# Editing a nanobody against a thioredoxin domain-containing protein

The target was a thioredoxin domain-containing protein from Bacteroidota.

Target sequence: MILKTTIGAVLIASAAWFSLESASEIDATTSFQSTQLIRLFEGGAELETPALRVGTAIGDLAPEIALNNPKGKPMNLSDLRGQLVLIDFWASWCGPCRRENPNVVNAYKKYKKAKFRSAEGFEVYSVSLDSDVDRWQAAIKKDKLEWKWHVSDLKRWNSEAAAVYGVNSIPMSFLIDENGVIVAKNLRGFELHRQIDQHVESF

Starting nanobody, numbered sequentially along the chain: QVQLQESGGGLVQAGGSLRLSCAVSGISVSDYNIYWYRQAPGKQRELVAIIFNGDYKSYADSAKGRFTISRDNTKNTVYLQMDNLKPEDTAVYYCNADTDEDDYWGQGTQVTVSS

All structures and binding effects described here came from computation rather than experiment.

## 1. Asn53Asp

Asn53Asp, in the nanobody's CDR2, strengthened predicted binding. Neither residue made a lasting contact with the target, although the binder's framework Gln44 gained a hydrogen bond to the backbone of target Gln198. The local contacts did not explain the improvement. The edit was carried forward.

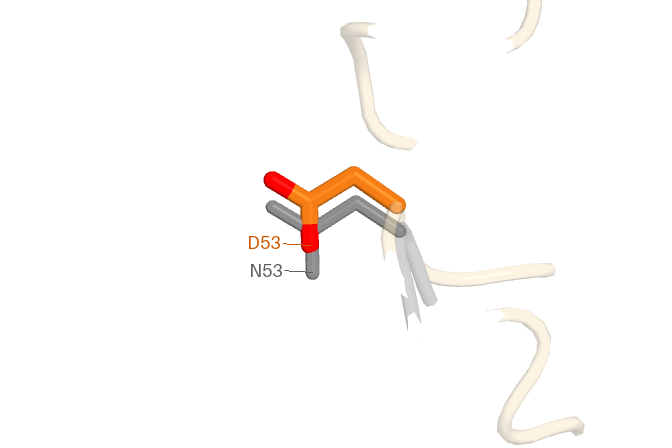
Asn53Asp is shown with the old side chain in gray and the new in orange; target residues, blue in close-ups, are too distant to appear. The close-ups each come from a single predicted structure, whose polar contacts are dashed; the text follows the consensus of the predictions, so the two can differ.

## 2. Ile50Val

With Ile50Val in CDR2, predicted affinity fell sharply, and the edit was discarded. Isoleucine had rested against target Phe190 and His193, whereas the valine candidate could not be placed reliably. Valine is only one carbon smaller, which suggested that these rings needed the longer side chain's reach.

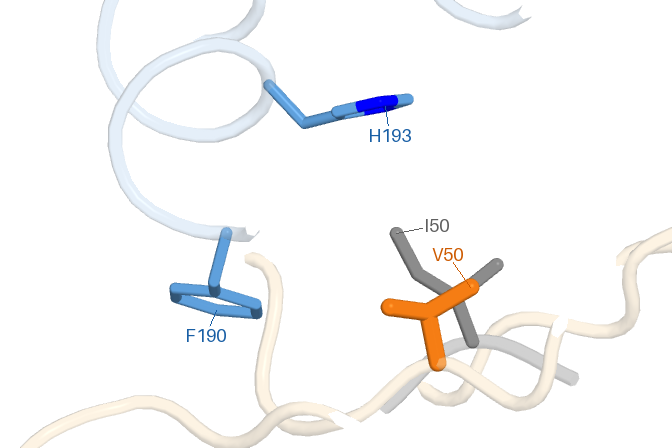
Ile50Val is shown beside target Phe190 and His193.

## 3. Phe52Met, Asn96Gly and Asp103Ser

Combining Phe52Met in CDR2 with Asn96Gly and Asp103Ser in CDR3 was computed to be highly unfavorable. Previously, Phe52 had lain against target Asn106 and His193, Asn96 had hydrogen-bonded to target Lys110, and Asp103 had formed salt bridges with target Lys110 and Lys113 while contacting Phe203. Without the ring, amide and charge, no dependable binding arrangement emerged. No single edit could be blamed, and none was kept.

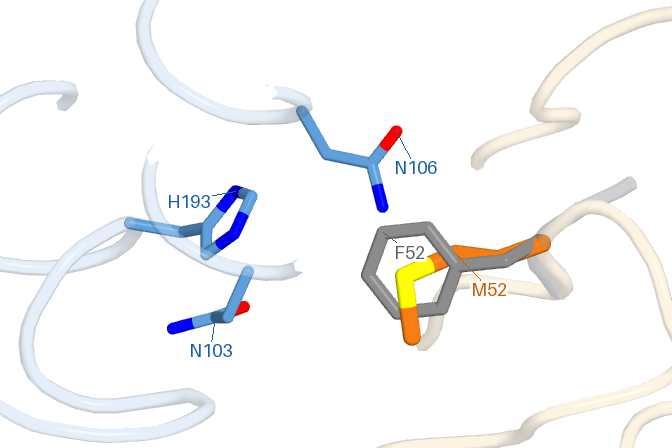
Phe52Met, overlaid on the earlier design's pose, appears with target Asn103, Asn106 and His193.

## 4. Thr99Asn

Computed binding went up with Thr99Asn in CDR3, and this candidate became the best design so far. Both residues made a backbone hydrogen bond to target Lys113. The binder's neighboring Asp100 gained packing and a salt bridge with target Lys109, while its Asp103 lost the bridge to Lys113. The benefit may therefore have come indirectly, from how the loop settled.

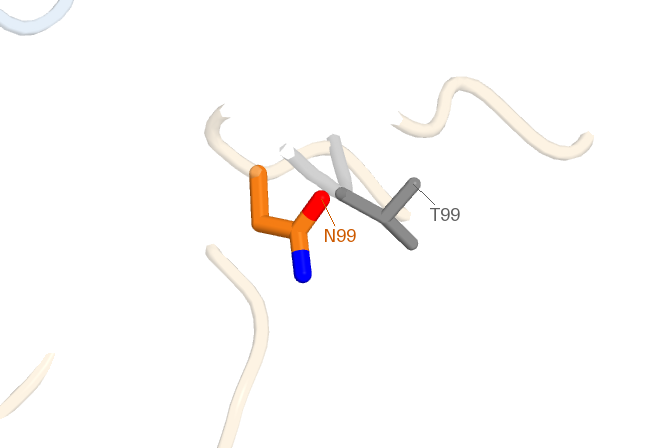
Thr99Asn is shown with the old binder overlaid on the new pose and no target residue in range.

## 5. Asn33Ser

Asn33Ser in CDR1 made predicted binding much weaker and was rejected. Asparagine had hydrogen-bonded to target Asn106, but serine found no stable partner. Its hydroxyl can form such bonds, so the shorter side chain probably failed to span the gap.

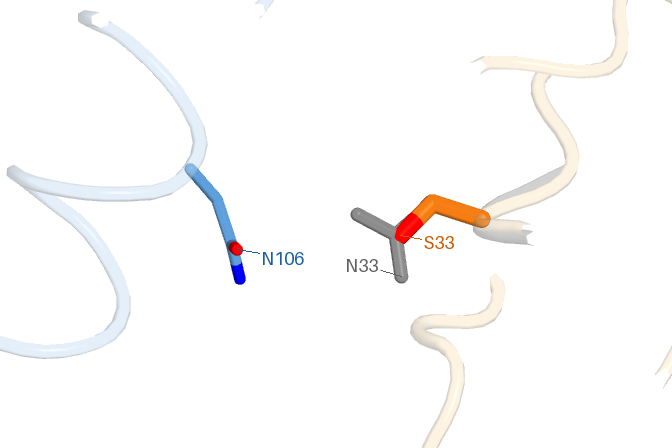
Asn33Ser is shown with target Asn106.

## 6. Lys57Thr

Lys57Thr in CDR2 left predicted affinity essentially unchanged. Neither side chain engaged the target consistently, so the positive charge appeared dispensable. The best design so far retained lysine.

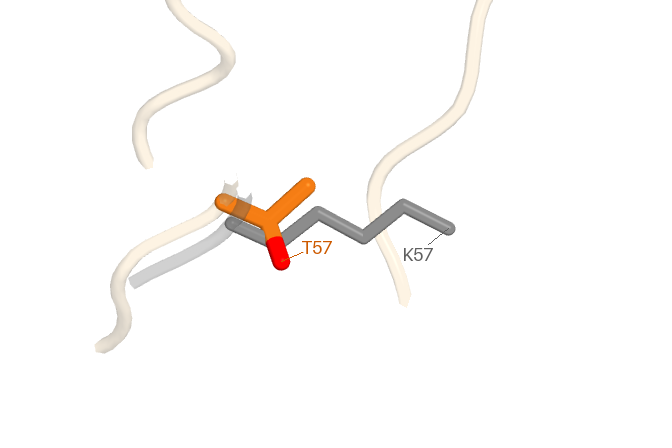
Lys57Thr appears with no target residue near enough to draw.

## 7. Ser28Thr, Tyr56Ser and Asp102Ala

This candidate joined Ser28Thr in CDR1, Tyr56Ser in CDR2 and Asp102Ala in CDR3, and computed binding stayed about level. Binder positions 28 and 56 had no persistent target contacts before or after, and position 102 only grazed target Lys113 as either residue. These sites seemed peripheral, and the edits were not adopted.

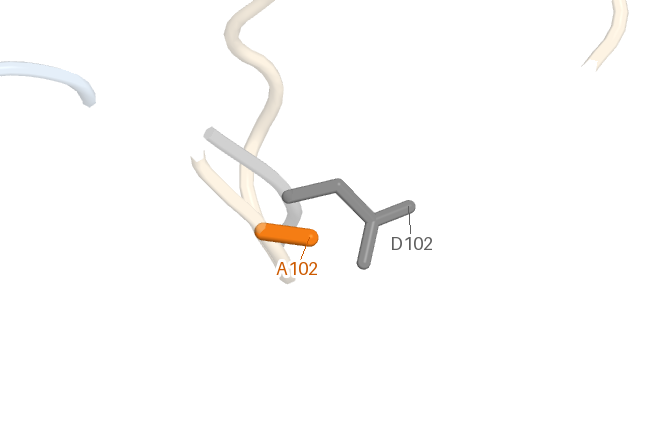
Asp102Ala is shown without target residues, none being close enough.

## 8. Phe52Leu, Asn96Ser and Asn99Asp

Predicted affinity fell steeply when Phe52Leu in CDR2 accompanied Asn96Ser and Asn99Asp in CDR3. Leu52 still met target Asn106 but lost His193, and Ser96 merely brushed target Lys110, to which asparagine had hydrogen-bonded. Asp99 preserved the backbone bond to target Lys113, and binder Asp102 gained one. The smaller side chains at 52 and 96 were plausible causes, though neither was isolated. All three edits were dropped.

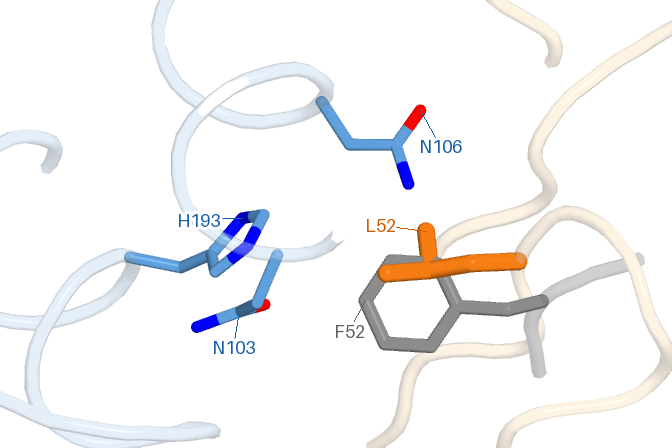
Phe52Leu is shown among target Asn103, Asn106 and His193.

## 9. Ser28Thr, Phe52Leu and Asp100Val

Together, Ser28Thr, Phe52Leu and the CDR3 edit Asp100Val gave far weaker predicted binding and were set aside. Position 28 remained unengaged. Leu52 only skimmed target Asn103, Asn106 and His193, losing the packing of phenylalanine. Val100 stayed against target Lys109 but, being uncharged, could not keep the salt bridge. Either loss might have mattered, and a new backbone hydrogen bond from binder Asp102 to target Lys113 did not compensate.

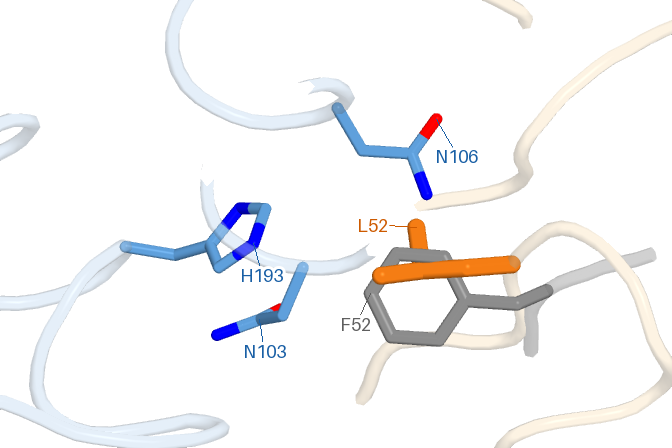
Target Asn103, Asn106 and His193 are drawn around Phe52Leu.

## 10. Gly54Asp

Gly54Asp in CDR2 was computed to be roughly neutral. Neither residue held a target contact, and the loop apparently tolerated a charged side chain without benefiting from it. Glycine was retained.

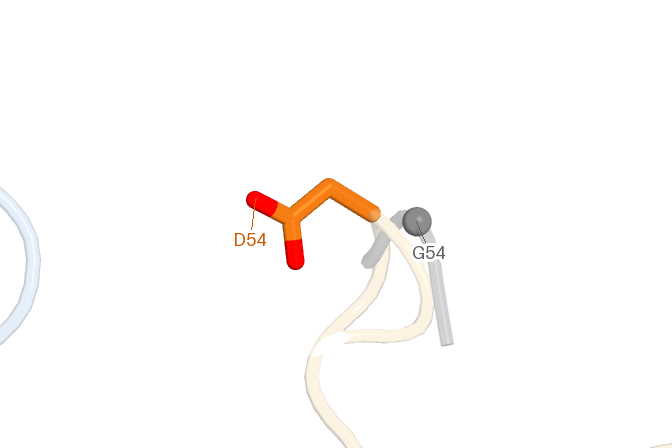
Gly54Asp is shown with no target residue in drawing range.

## 11. Asn99Tyr

Computed binding went down with Asn99Tyr in CDR3, so asparagine stayed. The backbone hydrogen bond to target Lys113 gave way to a glancing contact. Binder Asp100 and Asp102 acquired backbone bonds to that lysine, but Asp100 lost its packing against target Lys109. The bulky ring may have shifted the loop into a poorer fit.

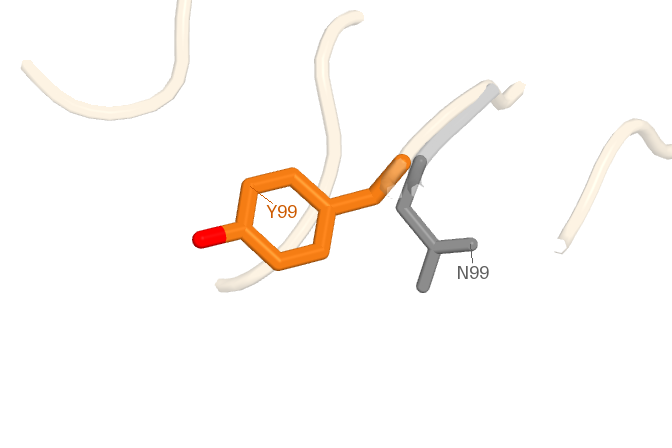
Asn99Tyr appears without any nearby target residue.

## 12. Lys57Thr, Asp98Gly and Glu101Asp

Lys57Thr, with Asp98Gly and Glu101Asp in CDR3, weakened predicted binding, and the candidate was abandoned. Asp98 had lain against target Lys110 and paired with the charge of Lys113, whereas glycine did neither. Position 57 stayed out of contact, and position 101 remained at the fringe of target Lys113. Removing the acid at 98 was the likeliest cause, although it was not tested alone.

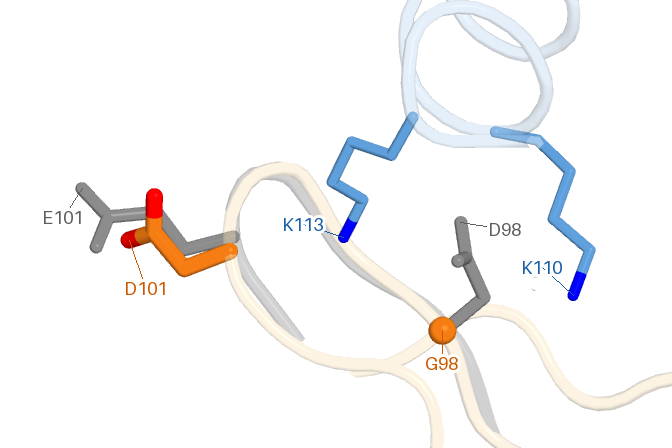
Asp98Gly and Glu101Asp are shown with target Lys110 and Lys113.

## 13. Ser58Leu, Asp102Glu and Asp103Trp

With Ser58Leu in CDR2 and Asp102Glu and Asp103Trp in CDR3, predicted affinity rose, and all three were carried forward. Leu58 kept serine's contact with target Phe190 and extended to Gly189. Trp103 gave up aspartate's salt bridge to target Lys110 but lay against Lys113 as well as Phe203. Glu102, like its predecessor, scarcely reached target Lys113. Broader nonpolar packing plausibly outweighed the lost charge pair, but the credit could not be divided among the edits.

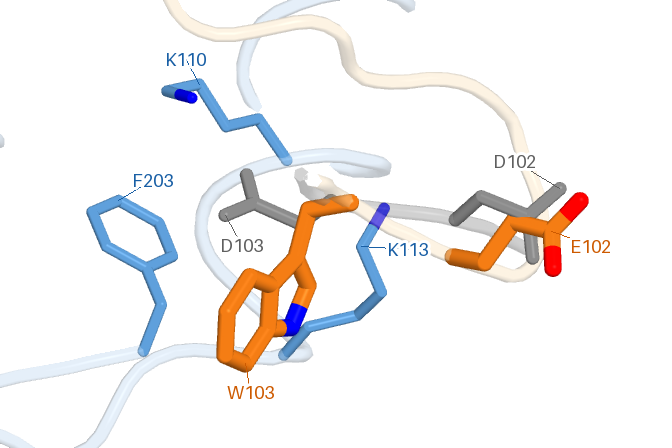
Asp103Trp and Asp102Glu appear with target Lys110, Lys113 and Phe203.

## 14. Tyr35Pro, Phe52Leu and Tyr59Glu

Tyr35Pro in CDR1, combined with Phe52Leu and Tyr59Glu in CDR2, was computed to be strongly unfavorable. Tyr35 had pressed against target Lys110 and Phe52 against target Asn106 and His193, while Tyr59 had lightly touched target Phe190. The candidate yielded no trustworthy complex and was discarded. Proline may have distorted the backbone, but the loss of any of these rings could also have contributed.

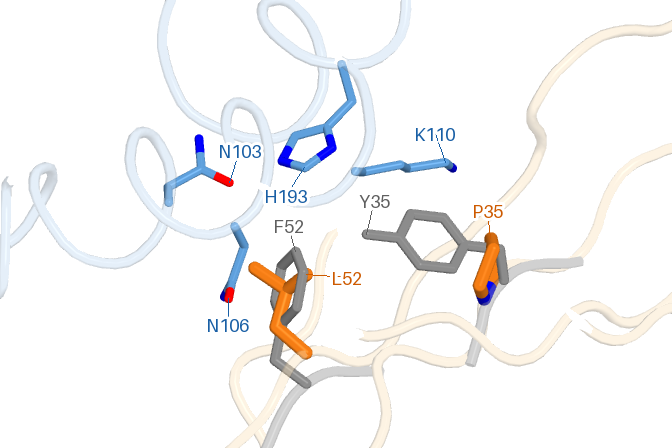
Phe52Leu and Tyr35Pro are shown with target Asn103, Asn106, Lys110 and His193.

## 15. Leu58Phe

Leu58Phe in CDR2 lowered computed binding and was not kept. Phenylalanine covered target Gly189 and Phe190, as leucine had. Elsewhere, binder Phe52 gained contact with target Asn103, while binder Asp98 lost a salt bridge to target Lys110. The larger, rigid ring perhaps nudged the nanobody out of position.

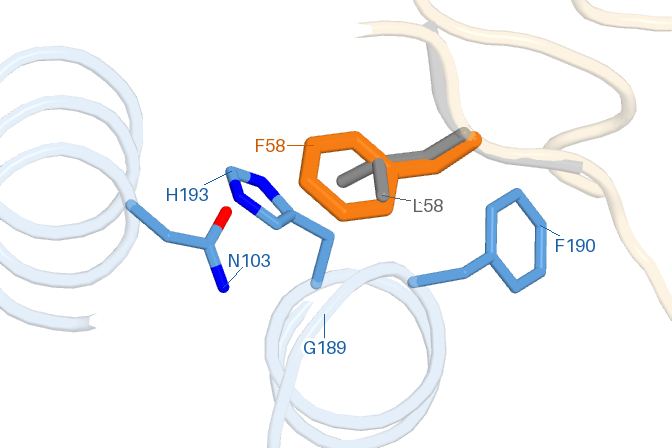
Leu58Phe is shown beside target Asn103, Gly189, Phe190 and His193.

## 16. Leu58Lys

After Leu58Lys at the same site, predicted binding was far weaker, so leucine remained. Leucine had fitted against target Gly189 and Phe190, but the lysine candidate's placement was too uncertain to assign contacts. A charged group was probably ill suited to this nonpolar patch.

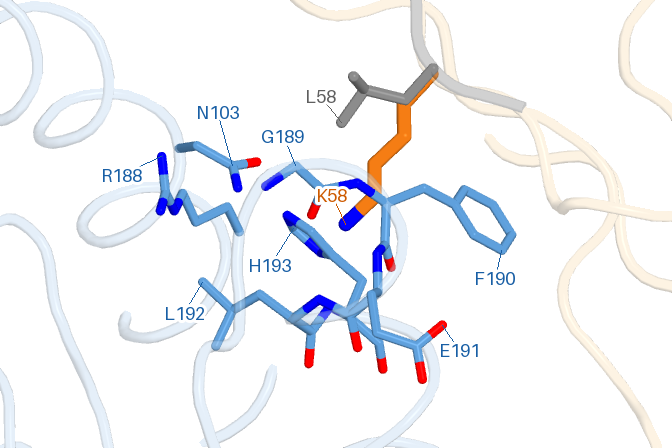
Leu58Lys, overlaid on the earlier design's pose, appears with target residues including Arg188, Gly189, Phe190 and His193.

## The final design and what the predictions favored

Candidate 13 was the best overall, with much stronger predicted binding than the starting nanobody. It carried Asn53Asp, Ser58Leu, Thr99Asn, Asp102Glu and Asp103Trp.

Final sequence: QVQLQESGGGLVQAGGSLRLSCAVSGISVSDYNIYWYRQAPGKQRELVAIIFDGDYKLYADSAKGRFTISRDNTKNTVYLQMDNLKPEDTAVYYCNADNDEEWYWGQGTQVTVSS

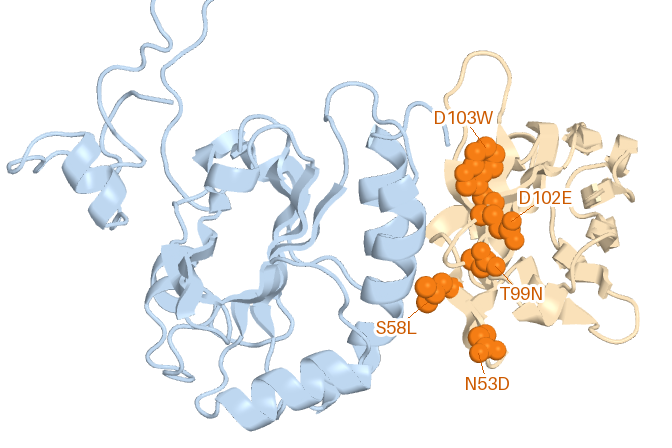
The final complex shows the target in pale blue, the binder in pale orange and the side chains that differ from the start as orange spheres.

The predictions favored well-fitted nonpolar side chains around target Phe190 and His193: binder Ile50, Leu58 and probably the ring of Phe52, which was never edited alone. Along the target helix bearing Asn106, Lys109, Lys110 and Lys113, they favored the binder's Asn33 amide and Asn99, with less direct evidence for Tyr35, Asn96 and acids at 98 and 100. Binder Trp103 and Trp105 covered target Phe203, while the unedited framework residues Tyr37 and Gln44 hydrogen-bonded to target Asp197 and Gln198, respectively. Binder Asp53 was preferred despite making no steady contact.

On the binder, the predictions argued against shortening positions 33 or 50, placing tyrosine at 99, or putting phenylalanine or lysine at 58. More tentatively, they argued against giving up the ring at 52 or the acids at 98 and 100 that faced the target's lysines.